The starting design is a nanobody (VHH) with this sequence: QVQLQESGGGLVQPGGSLRLSCAASGSVSSIVSTGWYRQDPGKGRELVALIRRSGTTIYAGSVKGRFTISRDNAKNTVYLEMSSLKPEDTAVYYCNAKAPSPTPYLESFWGQGTQVTVSS

Its target is a DUF4174 domain-containing protein from Aquiflexum balticum: MAILILFFCFSLFQSDMEKIILEDLKWKNRIVILFDDQADKKVFEFEHLEEDFKERKLVYFILGENFQSNSNFTFSPEYQKVLRSRYQILSSKNSWVLIGLDGGAKVKKEGDLDWEFILRTIDSMPMRQSEIRDGK

Structure prediction before any mutation:
Amino acid sequence: MAILILFFCFSLFQSDMEKIILEDLKWKNRIVILFDDQADKKVFEFEHLEEDFKERKLVYFILGENFQSNSNFTFSPEYQKVLRSRYQILSSKNSWVLIGLDGGAKVKKEGDLDWEFILRTIDSMPMRQSEIRDGK
Amino acid sequence: QVQLQESGGGLVQPGGSLRLSCAASGSVSSIVSTGWYRQDPGKGRELVALIRRSGTTIYAGSVKGRFTISRDNAKNTVYLEMSSLKPEDTAVYYCNAKAPSPTPYLESFWGQGTQVTVSS
């Protein structure tokens, strides 16, 4: 009885989405946030880049009317307003920001995501070059 | 862990209809999105339709107005209703589900595929 209950409870704690703020990812992940009010009408399918994202410790978030990510992480509606106030380029239909491992904004740009540019920008960073040398 | 079983593929004439089913088992309450992809030999997989846990749906432009994705939560099954089928829709159709994992990343689970052939 007790063993079955413990095993069942352990199974219940697996595979849940986790509500976070950006500080929780500092020194863990590089972050891309896209602000796009038309996001729900667009196909954001990056299956072919999945390994490229993981190799670079990259999580992305697409903030429109609905929320999309490659990660287990979510932001509260209130925190999404904070992110928009801090990073969104309001004069543009859509814009995105690249945030480094140190939590600093590295790139802010108007327009659609440019993964080739983003991945090359990450690869030029000293921390990323150190990861490659060390096999991290 | 999530296991996916596709069914409903087959041979149909142009203009015909088929319904694909994707039955999920295992940790199904963790699924955050389920979708249908299709693939021709020697090509990459192409998204056809996606349904999120919220109920939001997304369709590829080539299938909008002809295909409908839906979900039956009681059966843990996602359907793709395909109508007005064209020879260009011929492909192996794969079900994909995304769910949280022990890593920071969502994990993808794939079915084994079901063949759809549209020819006269």

Residues are numbered sequentially along each chain, not by an antibody scheme. All structures and outcomes here are computed, with a model's assessment of the interface standing in for any laboratory measurement.

The nanobody leans mostly on CDR3. Its P104 and L106 pair backbone to backbone with target N72 and N70, while Y105 between them lies against target K54, L58, V59 and N70 and hydrogen-bonds to the L58 backbone. Binder V32, P100 and L106 gather around target M17. CDR2 reaches target V43, N66 and Q68, and binder Y37 and K98 meet target E47. This design is the first reference, the best so far, on which a candidate is built and against which it is judged. Mutations are always in the binder.

What does I58→N + Y59→E + S108→N do? In CDR2, I58 rests on target V43 and Y59 only grazes it, while S108 in CDR3 brushes target E47.

Predicted binding is stronger, and this candidate becomes the reference. Binder N58 keeps the V43 contact and hydrogen-bonds to the backbone of target D40 and K42, and N108 bonds to target E50. E59 remains peripheral. The new amides probably help by reaching unused polar partners, though their effects cannot be separated.

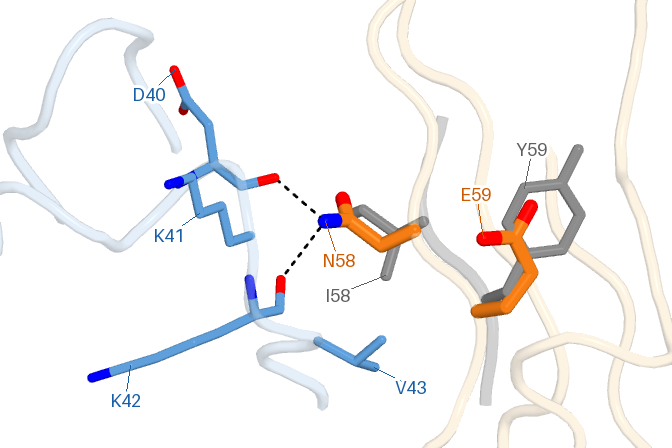
I58→N and Y59→E are shown with old side chains in gray, new ones in orange, and target D40, K41, K42 and V43 in blue. Throughout, dashed lines are the polar contacts of just the one model drawn; a bond that most other predictions lack is treated as absent in the text.

How does P104→N + N108→R fare? Binder P104 pairs with the backbone of target N72 and touches F73, and N108 bonds to target E50.

The pair is predicted to stabilize the complex, and both mutations are carried into the reference. N104 keeps the proline's contacts, while R108 forms salt bridges with target E45 and E50 and lies along E47. A long, positive side chain plausibly suits this acidic patch, although binder T56 and T103 lose hydrogen bonds.

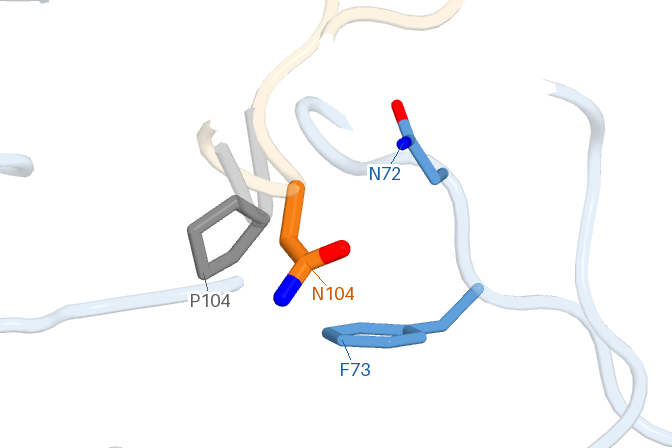
P104→N is shown beside target N72 and F73.

What follows from S101→R + Y105→W? In CDR3, S101 makes backbone hydrogen bonds with target S15 and N72, and Y105 bonds to the backbone of target L58.

Predicted binding is much weaker, so the reference stands. R101 finds no lasting partner. W105 covers the tyrosine's site and reaches target K57, but lacks the bond to L58. Hydrogen bonds lost at either position could be responsible.

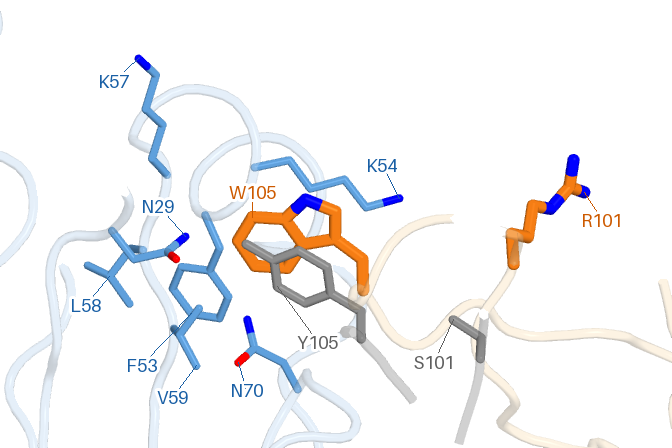
Y105→W and S101→R appear with target K54, K57, L58, V59 and N70.

What happens with S27→D + Y105→R? S27 in CDR1 skims target Q14, whereas Y105 nestles among target K54, L58, V59 and N70.

This candidate is expected to be a far weaker binder and is dropped. It cannot be placed reliably on the target, so contacts offer no explanation. One possibility is that arginine fits poorly beside a lysine and two nonpolar residues.

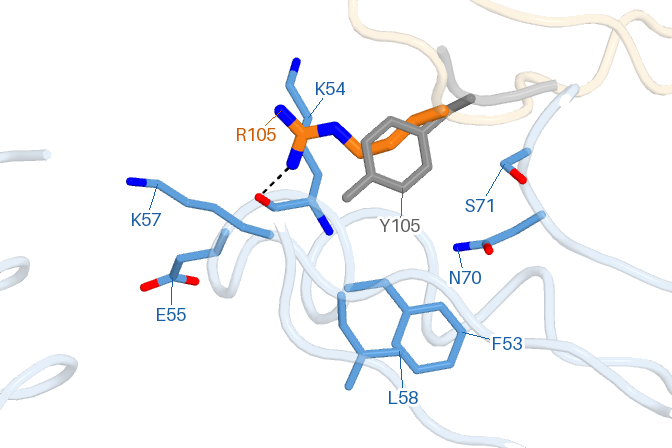
Y105→R is drawn with target F53, K54, K57, L58 and N70.

Does S27→P + L106→F make a difference? Binder S27 lies at the fringe by target Q14. L106 touches target M17, N70 and S71 and pairs with the N70 backbone.

Predicted binding is essentially unchanged, and the reference is kept. F106 preserves the leucine's contacts and adds target S69, P27 makes no steady contact, and binder S101 loses its bond to target S15. Position 106 seems to have room for a larger hydrophobic group.

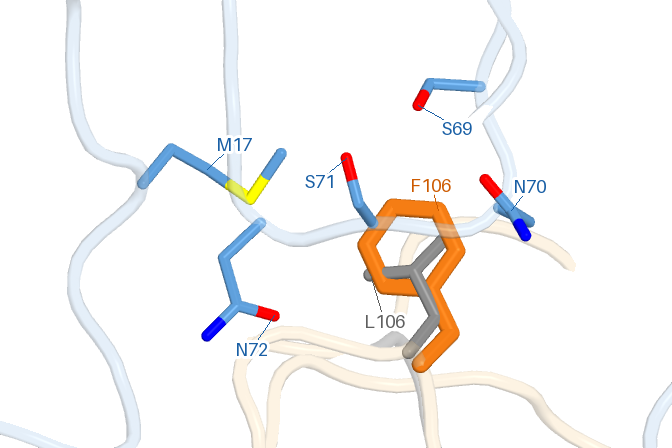
L106→F is shown among target M17, S69, N70, S71 and N72.

What is the effect of N58→Y + Y105→E? Binder N58 bonds to the backbone of target D40 and touches V43, while Y105 spans target K54, L58, V59 and N70.

The mutations are predicted to impair binding severely and are not kept. E105 forms a salt bridge with target K54 but gives up the tyrosine's other contacts, and Y58 retains only V43. A charge pair apparently cannot make up for the lost packing and hydrogen bonds.

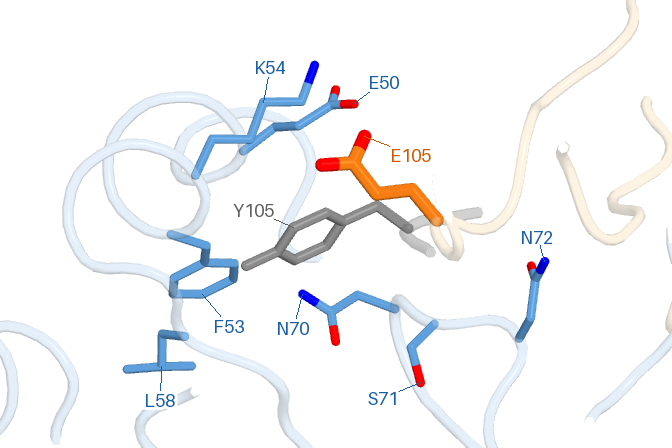
Y105→E appears with target F53, K54, L58 and N70.

How does the complex respond to K98→P + P100→G? In CDR3, K98 forms a salt bridge with target E45, and P100 sits against target S15, D16, M17 and N72.

Predicted binding is sharply reduced, leaving the reference in place. No dependable pose emerges. Losing the charge may matter, and so may reshaping the loop, since proline restricts the backbone at one point while glycine loosens it at another.

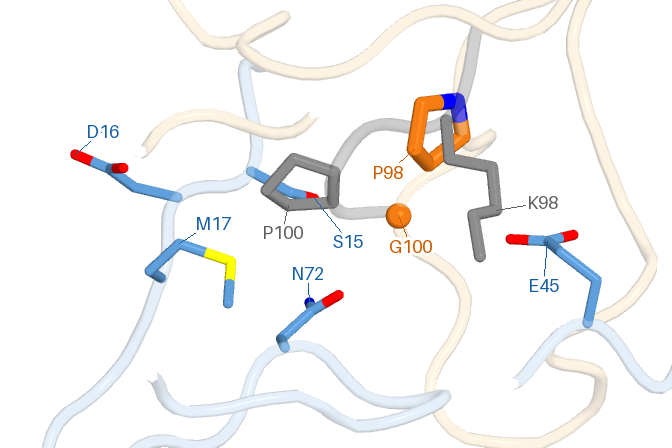
P100→G and K98→P are laid onto the reference pose beside target S15, D16, M17, E45 and N72.

What comes of S101→T + R108→G? Binder S101 has backbone bonds with target S15 and N72, and R108 bridges target E45 and E50.

A much weaker binder is expected, and neither mutation is adopted. T101 keeps only the N72 bond, G108 has no stable contact, and binder K98 switches from target E45 to E47. Taking arginine away from the acidic patch is the likelier cause, though it is not tested alone.

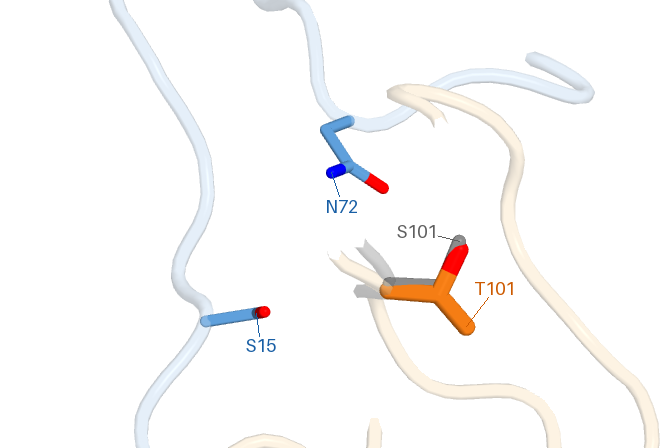
S101→T is shown with target S15 and N72.

Where does N58→S + Y105→W + L106→V lead? Binder N58 meets target D40 and V43, Y105 bonds to target L58, and L106 touches target M17, N70 and S71.

The combination is predicted to destabilize the complex greatly and is set aside. S58 still bonds to the target backbone but leaves V43, W105 lacks the L58 bond, and the shorter V106 no longer reaches M17. The backbone pairing at 106 survives, which suggests that it needs well-fitting side chains around it.

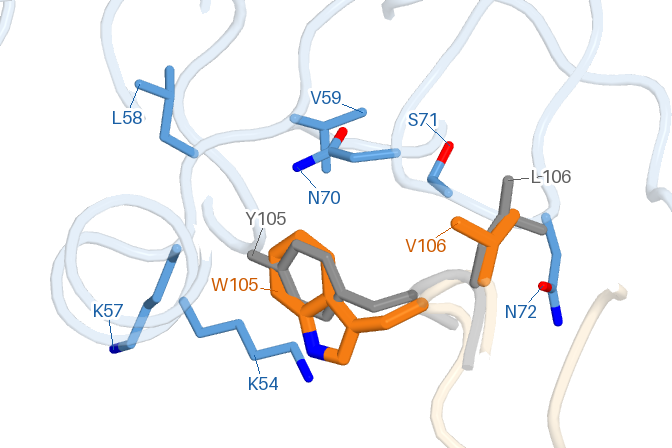
Y105→W and L106→V are drawn with target K54, L58, V59, N70 and S71.

What about S27→D + N104→S + Y105→S? Binder S27 grazes target Q14, N104 meets target N72 and F73, and Y105 fills the site by target L58 and V59.

Predicted binding is far weaker, and the reference holds. The pose is too uncertain to read. Serine retains a hydroxyl, but it is probably too short to reproduce either the reach or the packing of tyrosine.

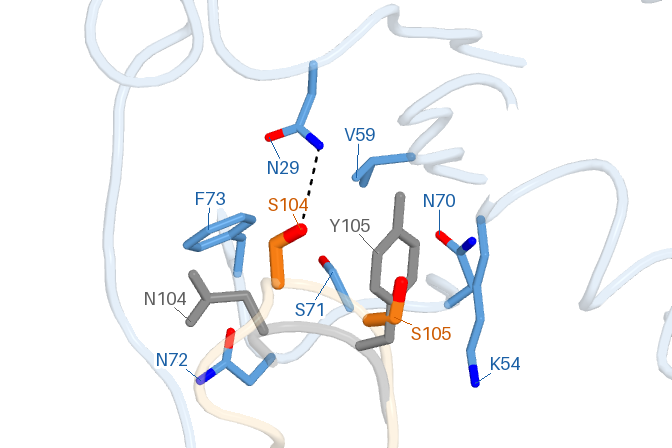
Y105→S and N104→S appear with target K54, V59, N70, N72 and F73.

How does S29→N + Y105→D + L106→K compare? S29 in CDR1 lightly touches target Q14, while Y105 and L106 cover a surface that includes target M17, L58, V59 and N70.

These mutations are predicted to impair binding heavily and are discarded. There is no trustworthy placement to inspect. Charged groups are costly to remove from water, which may make them poor substitutes on this partly nonpolar surface.

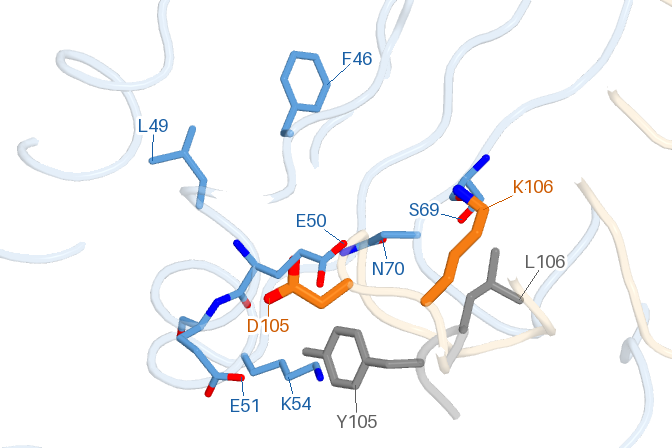
Y105→D and L106→K are laid onto the reference pose with target E50, K54, S69 and N70.

What does T56→N + N58→F + P100→R bring? In CDR2, T56 touches target D40 and N58 bonds to its backbone. P100 rests on target S15, D16, M17 and N72.

Predicted binding is reduced, so the reference stays. N56 gains a hydrogen bond to target N66, and R100 a salt bridge with target D16. However, F58 loses the bond to D40, and binder R52 loses its salt bridge there. Releasing D40 may cost more than the new contacts return.

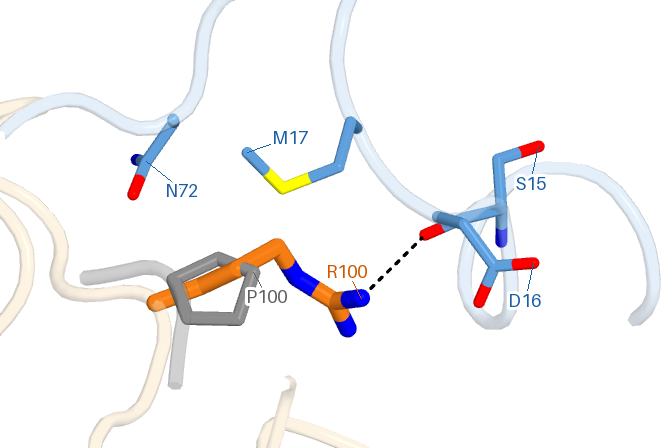
P100→R is shown beside target S15, D16, M17 and N72.

What results from L50→R + R52→G + Y105→D? In CDR2, L50 lies against target E45, and R52 pairs with target D40 and touches Q68. Y105 occupies its site by target L58.

The candidate is expected to be a much weaker binder and is not retained. Its position on the target is unresolved. Both CDR2 and CDR3 lose contacting side chains, so either loop could account for the result.

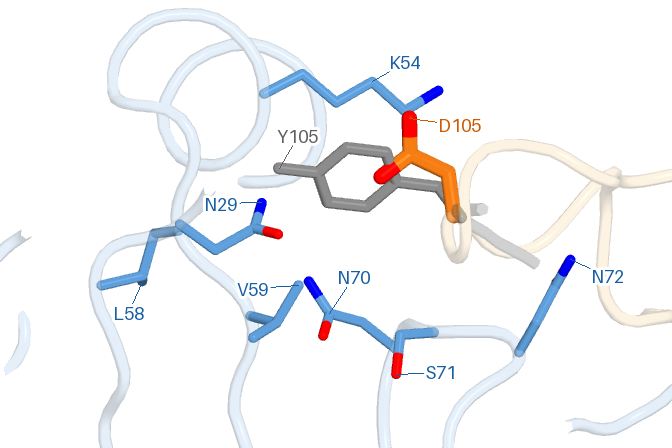
Y105→D is laid onto the reference pose near target K54, L58, V59 and N70.

How does L50→S + P100→M turn out? Binder L50 touches target E45, and P100 contacts target S15, D16, M17 and N72.

This pair is predicted to destabilize the complex substantially, and the reference is unchanged. The nanobody shifts: M100 now lies on target S71, N72 and F73, S50 has no regular partner, and binder R52 trades target D40 for D16. The original side chains may help hold the loops in register.

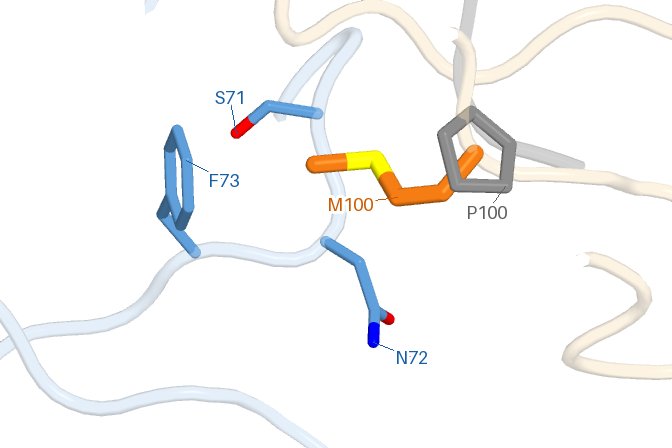
P100→M appears with target S71, N72 and F73, with the old binder laid onto the new pose.

What changes with N58→P + P100→L? Binder N58 bonds to the backbone of target D40, and P100 leans on the target's S15 to M17 stretch and N72.

Predicted binding is weaker, and the candidate is passed over. L100 keeps the same neighbours, while P58 touches target K42 and V43 but cannot donate a hydrogen bond. Binder R52 also loses its salt bridge to D40, and S101 its bond to S15. Both swaps alter backbone freedom, which may disturb these polar contacts.

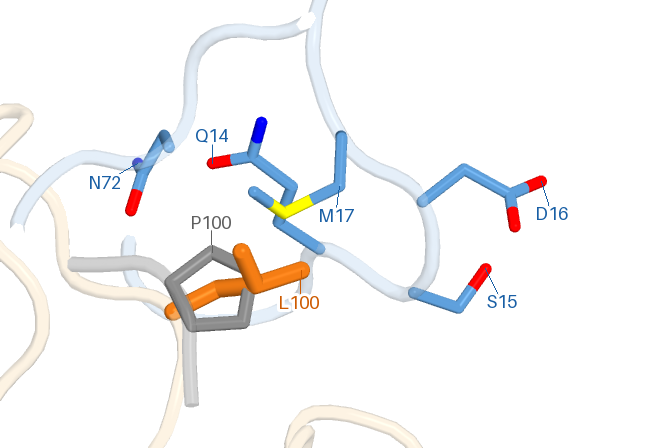
P100→L is drawn with target Q14, S15, D16, M17 and N72.

How does P100→T + Y105→W + L106→S affect the interface? Binder P100 and L106 both touch target M17, and Y105 bonds to target L58.

Predicted binding is greatly reduced, so nothing is carried forward. T100 touches only target N72, S106 keeps just its backbone pairing with target N70, and W105 again lacks the L58 bond. Lost packing around M17 probably adds to any cost of the tryptophan.

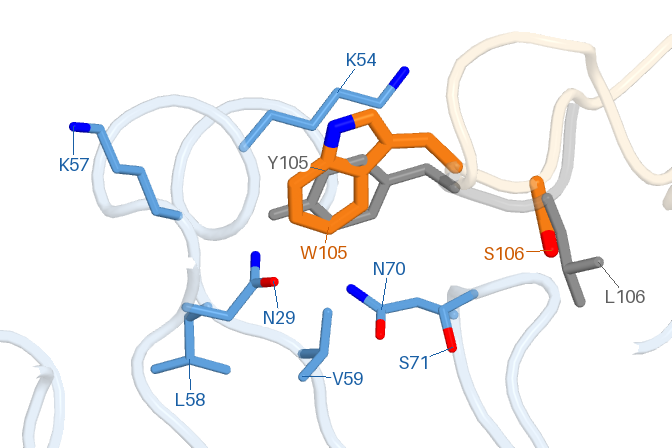
Y105→W and L106→S are shown with target K54, L58, V59, N70 and S71.

What does L50→I + N58→Y + Y105→M produce? Binder L50 touches target E45, N58 meets target D40 and V43, and Y105 lies across target K54, L58, V59 and N70.

A far weaker binder is expected, and the reference remains. The pose moves, leaving M105 on target F53, K54 and K57. I50 loses steady contact, and Y58 keeps only V43. Hydrophobicity alone may be insufficient at 105, although the CDR2 mutations cloud that reading.

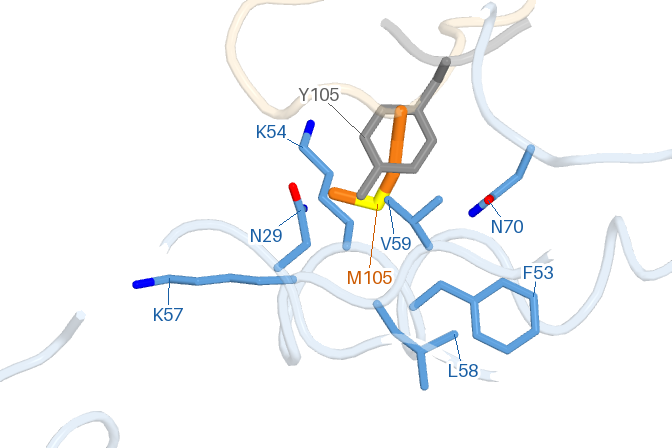
Y105→M appears among target F53, K54, K57, L58 and V59.

How does V32→T + S101→K + N104→K play out? V32 in CDR1 touches target M17, S101 bonds to target S15 and N72, and N104 meets target N72 and F73.

The set is predicted to impair binding strongly and is left behind. T32 and K104 keep the old contacts, and K104 adds a salt bridge with target E18, but K101 loses its hold. As with arginine earlier, a long positive residue at 101 may unsettle this part of the loop.

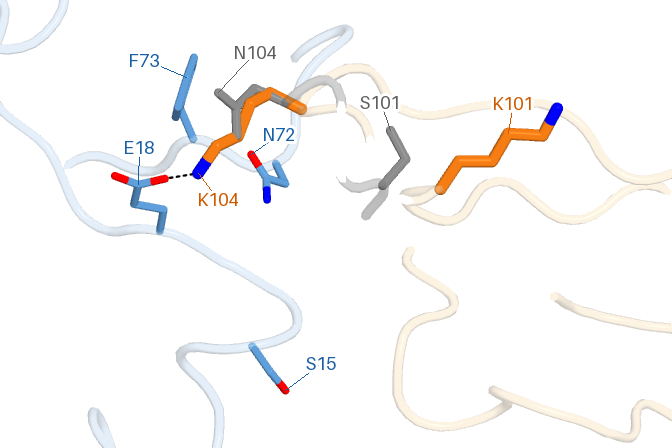
N104→K and S101→K are drawn with target S15, E18, N72 and F73.

The best design overall is the second candidate, which carries I58→N + Y59→E + P104→N + S108→R relative to the start and is expected to be a stronger binder. Its sequence is: QVQLQESGGGLVQPGGSLRLSCAASGSVSSIVSTGWYRQDPGKGRELVALIRRSGTTNEAGSVKGRFTISRDNAKNTVYLEMSSLKPEDTAVYYCNAKAPSPTNYLERFWGQGTQVTVSS

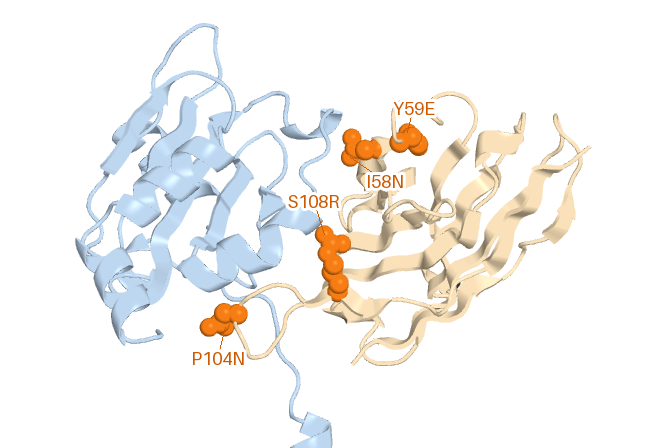
The whole final complex is shown with the target in pale blue, the binder in pale orange, and side chains that differ from the start as orange spheres.

For this target, the predictions favor a CDR3 that pairs its backbone with target N70 and N72 and presents tyrosine at 105, combining ring packing with a hydrogen bond to target L58. Every candidate that replaces this tyrosine fares far worse, though none changes it alone. Around it, the preferred binder residues are proline at 100, serine at 101, and leucine or phenylalanine at 106 to reach target M17. Position 104 keeps its backbone pairing with several different side chains.

Beyond that core, the predictions favor binder R108 and K98 facing the acidic patch of target E45, E47 and E50. In CDR2 they favor leucine at 50 against target E45, with arginine at 52 and asparagine at 58 holding target D40. They argue against long positive residues at 101, small or charged ones at 106, and new salt bridges gained at the expense of existing packing and backbone hydrogen bonds.